Q: The target is a TipAS antibiotic-recognition domain-containing protein from Actinomycetes: MTERWGDTEAYRQSQGRTASYTKEDWKRITGEMDAIHHRMAGLLAGGVPADSEAAMDVAEEHRRFITGTYYDCGHEMHACLGEMYVADERFTATYEAIRPGLAVYMRDAIVANTARHTTS

The starting design is a 92-residue minibinder: MEEYVRLFIKLVIEIIEEGKKKNMSYDEVYSIFERLFKEIVEEYKKENPGEEGLEEDAKLLEKAMKETIEIFFGLYFFYMKKKKEKKKKKNQ

Folding the sequences together gives this model.
């Protein structure tokens, strides 16, 4: 068996955490994710570097939101999500609809945040 | 409405588990997610025709399900990435 209990734990966590969410919870959850995306888009629009403290702090907000809402999202998993946003045009399109360049900016901010948490 | 999101999440996780067992491709798993998304939205609209507030609840349903696709499909993307790394190492 090559798969770790970590993957199984994420599925268990997600089922447990999402099982009791109400309609009002989903309004809050989707609204908070939107707010995170728009804060990142605002930084991009302002010419703020993706590896700035401001951009990395929003990336950390994103990671912690996933953890509190769905499953424990460590930095390796979070960096993988950032990679997916750029690698898969179906997800790239989602971020491009908010603002041109946002998928790449999100990925770069996530990578920078991951680096500061593994080398600081 | 939230019962449909709960059903969607349960089925998405099951599809991921089956995808791992059957060694399904990345695109194959995504295609199943997409089909399931459409079926659940269609079923919701069928069971709630023309009711006050339905349009807003349907939009919230779709938004919640789209977010969960991204979050959970990320786990399959991670799995596929790790599998490719292991296969490459094994072949070297």
């Amino acid at each position: 068996m090559t798969e770790r209990w970590g993957d199984t734990e994420a599925y268990r966590q997600s089922q447990g955490r999402t099982a009791s969410y109400t309609k009002e919870d989903w309004k809050r959850i989707t609204g908070e994710m939107d707010a995170i995306h728009h804060r990142m888009a605002g930084l991009l629009a302002g010419g703020v570097p993706a590896d700035s403290e401001a951009a990395m702090d929003v990336a950390e907000e994103h990671r912690r939101f996933i953890t509190g809402t769905y499953y424990d999202c460590g930095h390796e998993m979070h960096a993988c999500l950032g990679e997916m946003y750029v690698a898969d045009e179906r997800f790239t399109a989602t971020y491009e609809a908010i603002r041109p360049g946002l998928a790449v900016y999100m990925r770069d901010a996530i990578v920078a945040n991951t680096a500061r948490h593994t080398t600081s | 409405m939230e019962e449909y999101v709960r059903l969607f999440i349960k089925l998405v996780i099951e599809i991921i588990e089956e995808g791992k067992k059957k060694n399904m491709s990345y695109d194959e798993v995504y295609s199943i997610f997409e089909r399931l998304f459409k079926e659940i939205v269609e079923e919701y609209k069928k069971e709630n025709p023309g009711e006050e507030g339905l349009e807003e609840d349907a939009k919230l349903l779709e938004k919640a399900m789209k977010e969960t696709i991204e979050i959970f499909f990320g786990l399959y993307f991670f799995y596929m990435k790790k599998k490719k790394e292991k296969k490459k190492k094994k072949n070297q």

How does it sit on the target?

A: All structures and binding outcomes here are computed, not measured. The binder's third helix supplies most of the interface, lying against target Y70, Y71, M77 and F91, with salt bridges toward either end. Its first helix runs along the target from D7 to W26, and its second meets target D88, R90 and F91. This is the working design, and edits carry forward only if they improve the prediction.

Q: Does E2L/T68F/K82R give the target a stronger partner?

A: No, a weaker one is predicted. Binder L2 still touches target T22, and R82 keeps the salt bridge to target E76. Binder F68 stays against target Y70 but loses W26. The ring may be too bulky there, though its effect isn't isolated.

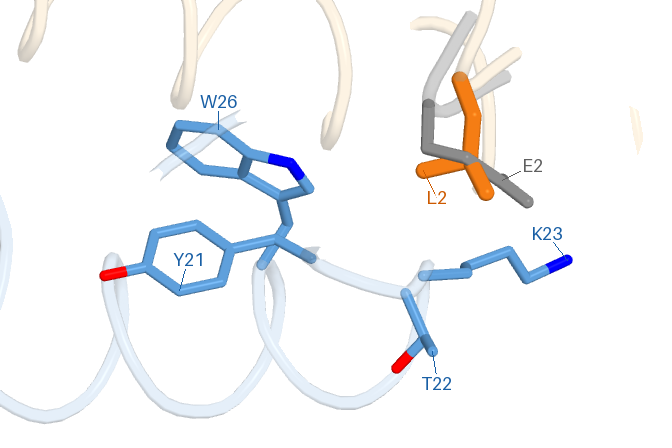
Binder edit E2L near target T22 and K23, with the old side chain gray, the new one orange and target residues blue. In every panel, a dashed line is a polar contact in that particular model; only those that persist from model to model count as bonds in the text.

Q: Is I13L/E67L likely to hurt the interaction?

A: No, predicted binding stays about the same. Binder L13 covers target Y11 and Q15 as isoleucine does. Binder L67 gives up a hydrogen bond to target Y70 but still rests against that ring and M33, so nonpolar contact may compensate.

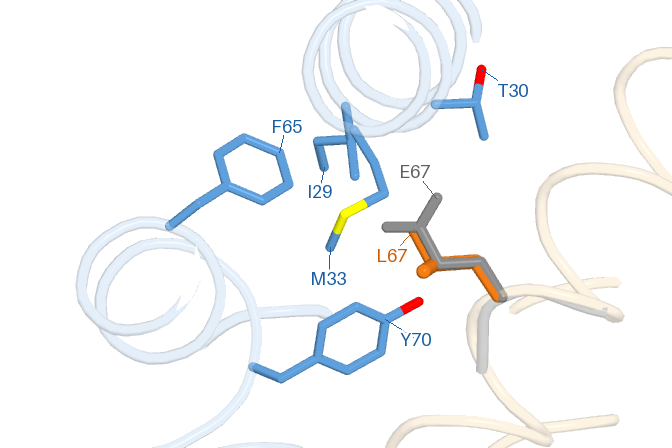
Binder edit E67L near target M33, F65 and Y70.

Q: Would you expect E2Q/E67F to loosen the binder's hold?

A: No, the modelled hold is essentially unchanged. Binder Q2 keeps target T22, suggesting that the charge is dispensable. Binder F67 touches target M33 but loses Y70, with no evident net cost.

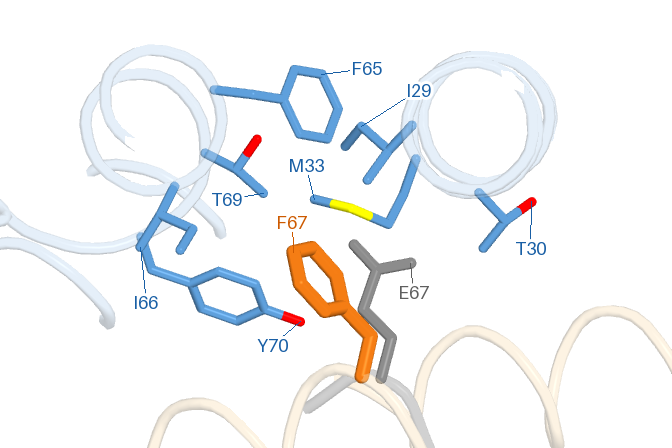
Binder edit E67F near target M33 and Y70.

Q: Does E67F/K82R make a stronger partner?

A: No, a roughly equivalent one is predicted. Here binder F67 nestles among target I29, M33, F65 and Y70, while R82 loses the salt bridge to target E76. Gain and loss may cancel, but both side chains sit differently in other variants, so these contacts are uncertain.

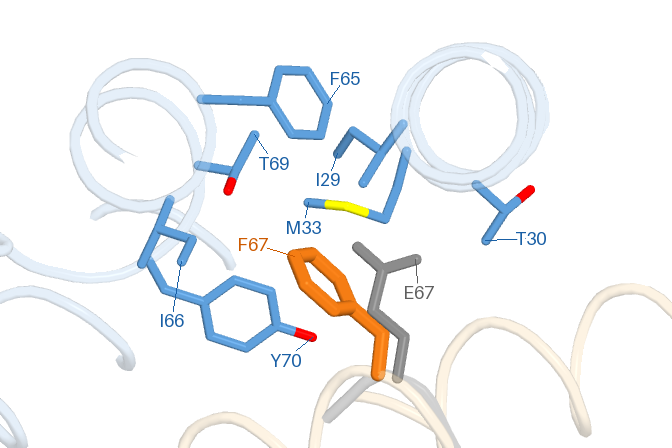
Binder edit E67F with target I29, M33, F65 and Y70.

Q: Is E70L/I71F likely to harm binding?

A: Yes, the prediction is weaker. Binder E70 hydrogen-bonds to target Y85 and Y95, which leucine's side chain cannot do. Binder F71 keeps isoleucine's contacts and adds target M33. The missing bonds are a plausible cause, although crowding by the ring could contribute.

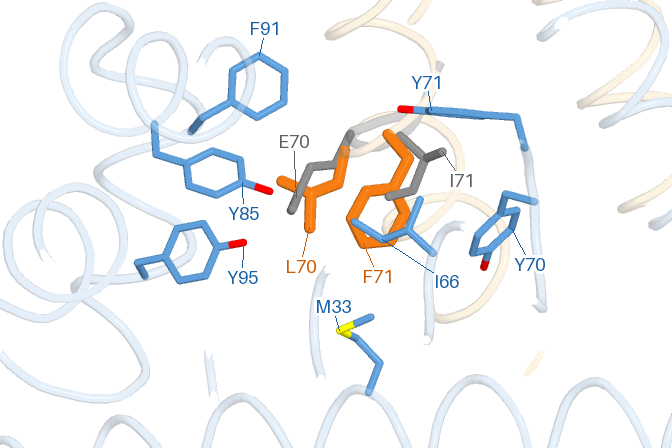
Binder edits E70L/I71F near target I66, Y70, Y85 and Y95.

Q: Would D27S/K63R loosen the hold?

A: No, the computed hold is about the same. Binder S27, in the second helix, loses the salt bridge to target R90, and binder R63 keeps target T30 but no longer pairs with D34. These bridges may contribute little, as is common where water competes for the charges.

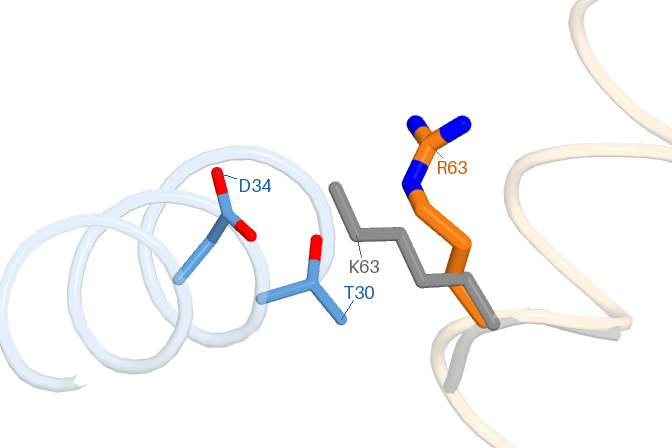
Binder edit K63R near target T30 and D34.

Q: Does the target get a stronger partner with E70F/F73S/F77M?

A: No, a weaker one is expected. Binder F70 lies against target Y85 and Y95 without hydrogen-bonding to them. Binder S73 offers target F91 a much smaller side chain, and binder M77 keeps target M84 but loses C80 and E83. Both lost polar bonds and thinner packing could matter.

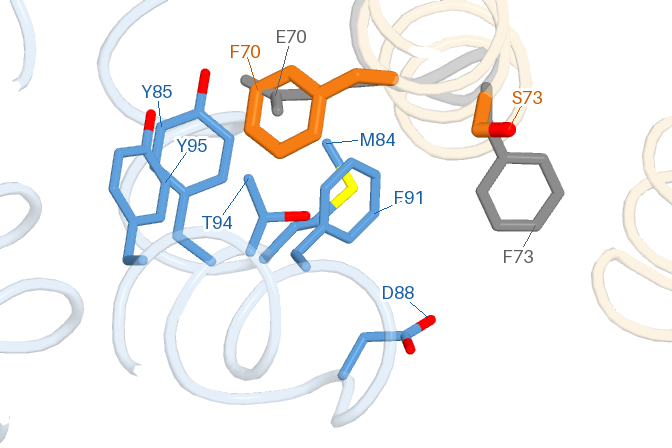
Binder edits E70F/F73S near target Y85, F91 and Y95.

Q: Is K10E/K63Y/E70L likely to hurt?

A: Yes, predicted binding suffers. Binder position 10 gives up only a glancing contact with target Q15, while Y63 loses the bridge to target D34. Binder L70 retains target F91 but leaves Y85 and Y95. Since D27S/K63R tolerates losing that bridge, suspicion falls on E70L.

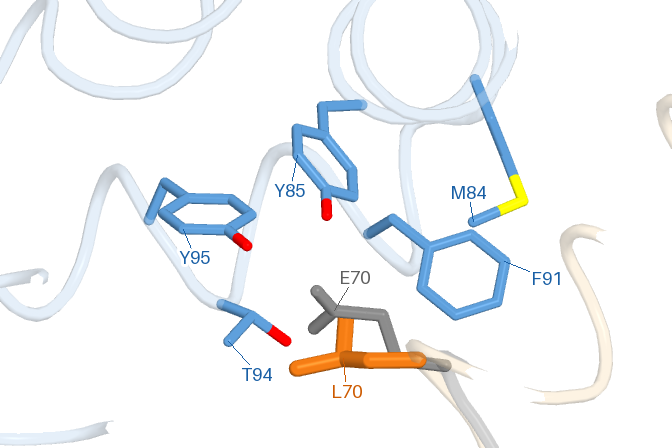
Binder edit E70L near target Y85, F91 and Y95.

Q: Would you expect E2P/R6Y/E67L to loosen the hold?

A: No, it tightens the predicted hold, and this variant becomes the working design. Binder P2, at the start of the first helix where proline fits readily, touches target K23 as well as T22. Binder Y6 trades a hydrogen bond to target A19's backbone for broader packing across Q15, T18 and A19. Binder L67 meets the largely nonpolar patch of target M33, F65 and Y70. The neutral result for I13L/E67L points toward the first-helix edits, but none is isolated.

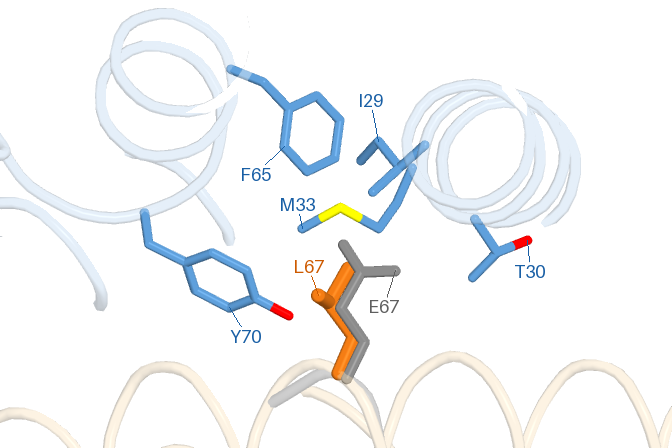
Binder edit E67L with target I29, M33, F65 and Y70.

Q: Does K10R/E17K/L60V make a stronger partner than this new working design?

A: No, a weaker one is predicted. Binder R10 gains hydrogen bonds to target Q15 and T18, while K17 removes a repulsion with target D7 but loses a hydrogen bond to Y11. The shorter binder V60 loses target K23, and binder P2 comes off target T22. Disturbed packing there may outweigh the gains.

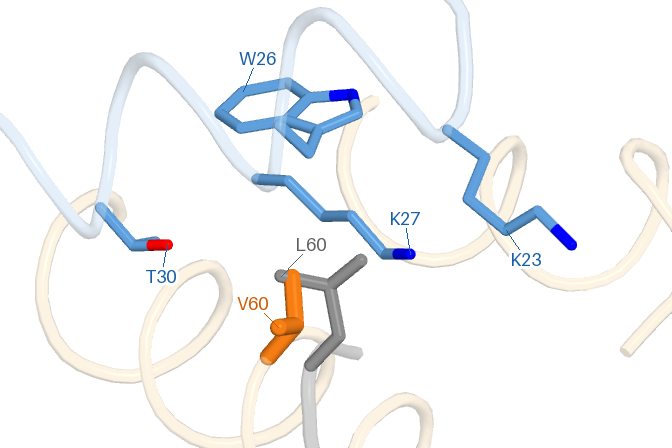
Binder edit L60V near target K23, W26 and K27.

Q: Is D27Y/E70Y likely to harm the interaction?

A: Yes, it is predicted to. Binder Y27 leans on target R90 without a salt bridge. The binder's new tyrosine at 70 hydrogen-bonds to target T94 instead of Y85 and Y95, which seems a poor substitute for glutamate's pairing.

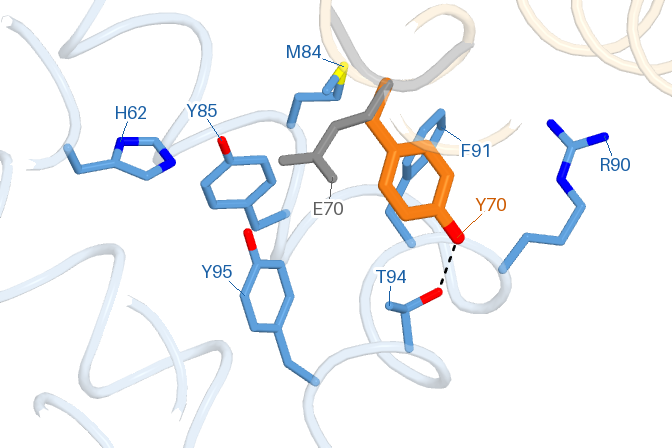
Binder edit E70Y near target Y85, F91, T94 and Y95.

Q: Would G74H/L75D loosen the hold?

A: Yes, the modelled hold loosens sharply. Binder L75 sits among target A10, Y11, Y71 and M77. Aspartate hydrogen-bonds to Y11 but abandons that packing and brings a negative charge beside target D7. Binder H74 presses against target M77, L81 and M84, where glycine takes up almost no room. Misplaced charge and crowding are both plausible causes.

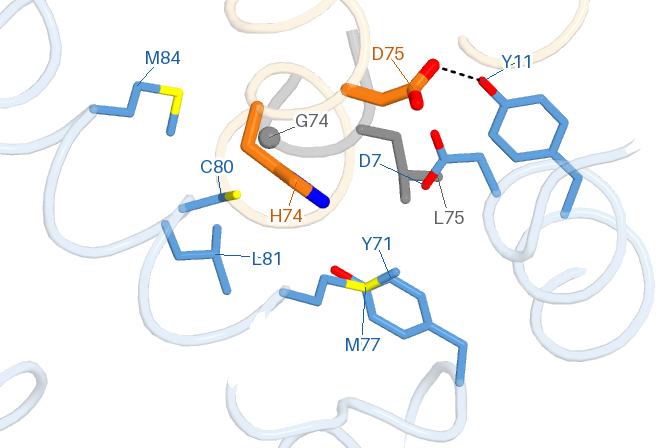
Binder edits G74H/L75D near target D7, Y11, M77 and M84.

Q: Does E17Q/D57E give the target a stronger partner?

A: No, the prediction is about equal. Binder E57 preserves the salt bridge to target K23. Binder Q17 removes the repulsion with target D7 and loses its hydrogen bond to target Y11, which binder K20 now bonds to instead. These exchanges appear to balance.

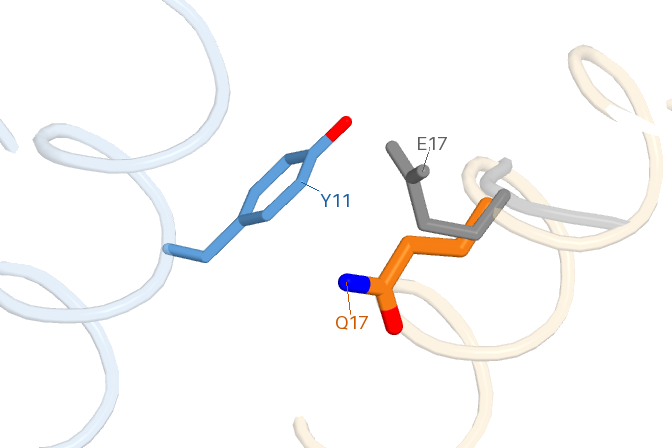
Binder edit E17Q beside target Y11.

Q: Is E17L/I71V likely to hurt?

A: Yes, predicted binding falls steeply. Binder L17 leaves target Y11 for G6. Binder V71 keeps isoleucine's partners, target I66, Y70 and Y71, though it may fill the space less well. Binder M1 and P2 also lose target K23. The contacts don't fully explain so large a drop.

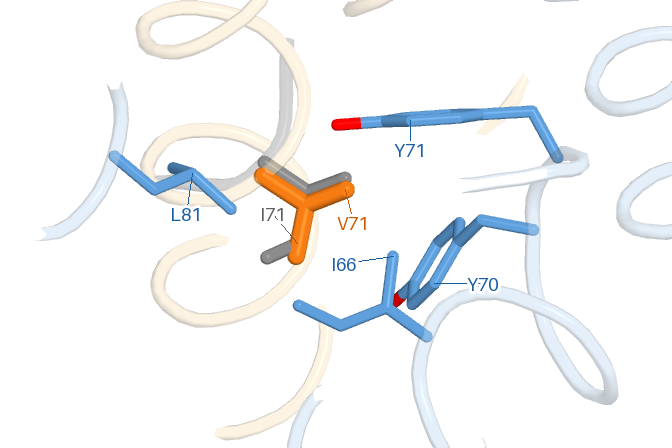
Binder edit I71V near target I66, Y70 and Y71.

Q: Would you expect P2L/Y6N to loosen the hold?

A: Yes, the computed hold loosens. Binder L2 keeps target T22 but loses K23, and the small binder N6 only grazes target T18 and A19, leaving Q15 altogether. This supports a role for the proline and tyrosine pair without separating them.

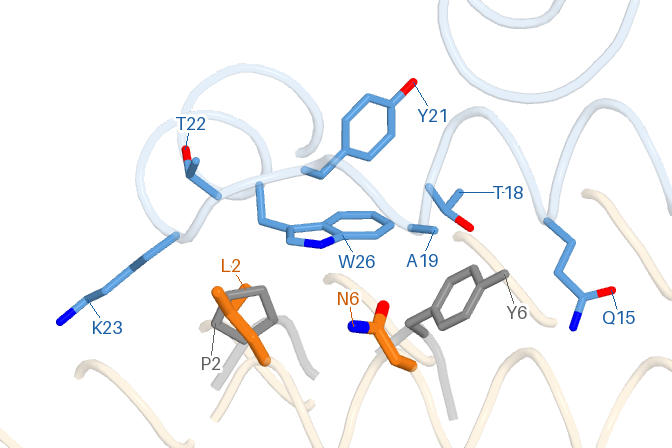
Binder edits P2L/Y6N near target Q15, T18, A19, T22 and K23.

Q: Does E17K/Y26L make a stronger partner?

A: Yes, a stronger one is predicted, and it becomes the working design. Binder K17 rests on target Y11 without glutamate's repulsion from D7, and binder I16 and K20 regain contact with that tyrosine. Binder position 26 hardly reaches the target before or after. Charge relief may help, but E17Q/D57E provides it without benefit, and E17K also appears in a weaker variant, so Y26L may share the credit.

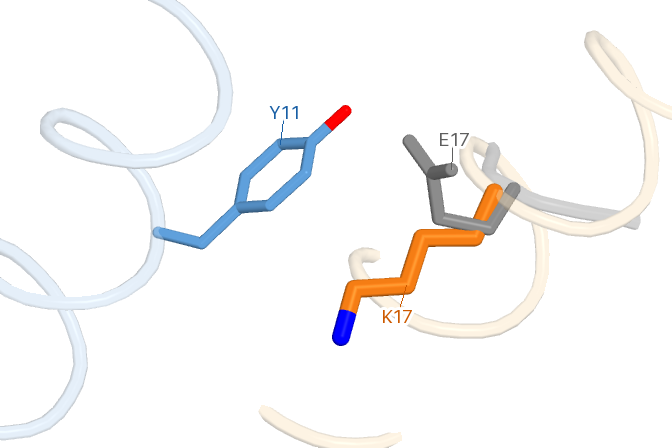
Binder edit E17K beside target Y11.

Q: Is D57F/K82E likely to hurt this working design?

A: Yes, binding is expected to weaken. Binder F57 loses the salt bridge to target K23 and finds no lasting partner, while binder E82 turns attraction to target E76 into repulsion. The binder also shifts, and its V5 leaves target W26. These charge pairs may help position the third helix.

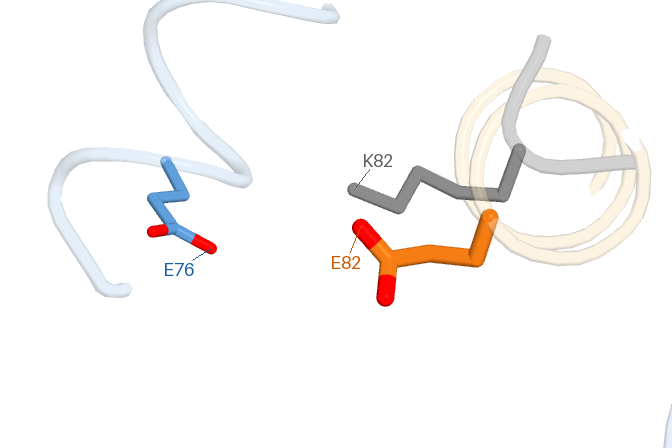
Binder edit K82E beside target E76.

Q: Would P2F/K63Y/E70R loosen the hold?

A: Yes, the predicted hold loosens. Binder F2 moves from target T22 and K23 to W26, and binder Y63 loses the bridge to target D34. Binder R70 lies against target Y85 and Y95 without glutamate's hydrogen bonds, a loss shared by every replacement there and a likely contributor.

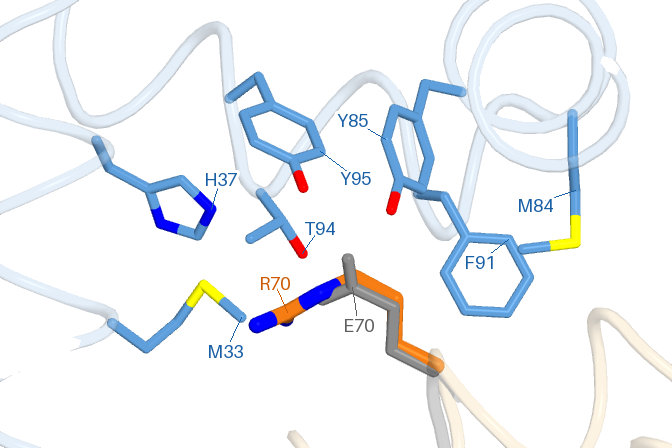
Binder edit E70R near target Y85, F91 and Y95.

Q: Which design comes out best overall?

A: The one carrying E2P/R6Y/E17K/Y26L/E67L, which has a confidently modelled interface and is predicted to bind better than the start: MPEYVYLFIKLVIEIIKEGKKKNMSLDEVYSIFERLFKEIVEEYKKENPGEEGLEEDAKLLEKAMKLTIEIFFGLYFFYMKKKKEKKKKKNQ

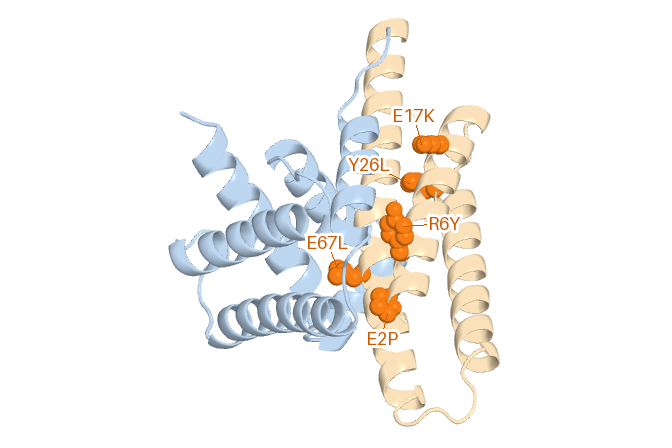
The final complex, with the target pale blue, the binder pale orange and the side chains changed by E2P/R6Y/E17K/Y26L/E67L as orange spheres.

Q: What does this target want from a binder?

A: The predictions favor a nonpolar face on the third helix, with binder I71 against target I66, Y70 and Y71, binder L75 against target Y11 and M77, and phenylalanines around them. Within that face they favor binder E70, bonded to target Y85 and Y95. Every variant replacing it fares worse, though always with other edits present. Binder position 67 is more forgiving, accepting glutamate, leucine or phenylalanine.

On the first helix, the favored combination is binder P2 by target T22 and K23, an aromatic Y6 across target Q15, T18 and A19, and K17 by target Y11, the last accompanied by L26 in the second helix. The predictions also favor an acidic residue at binder 57 for target K23 and a basic one at binder 82 near target E76, whereas the bridges from binder 27 and 63 look dispensable.

They argue against bulk at binder 74 combined with an acid at 75, and against placing an acid beside target E76. Shortening binder L60 or I71 also deserves caution, since both edits occur in variants predicted to bind more weakly.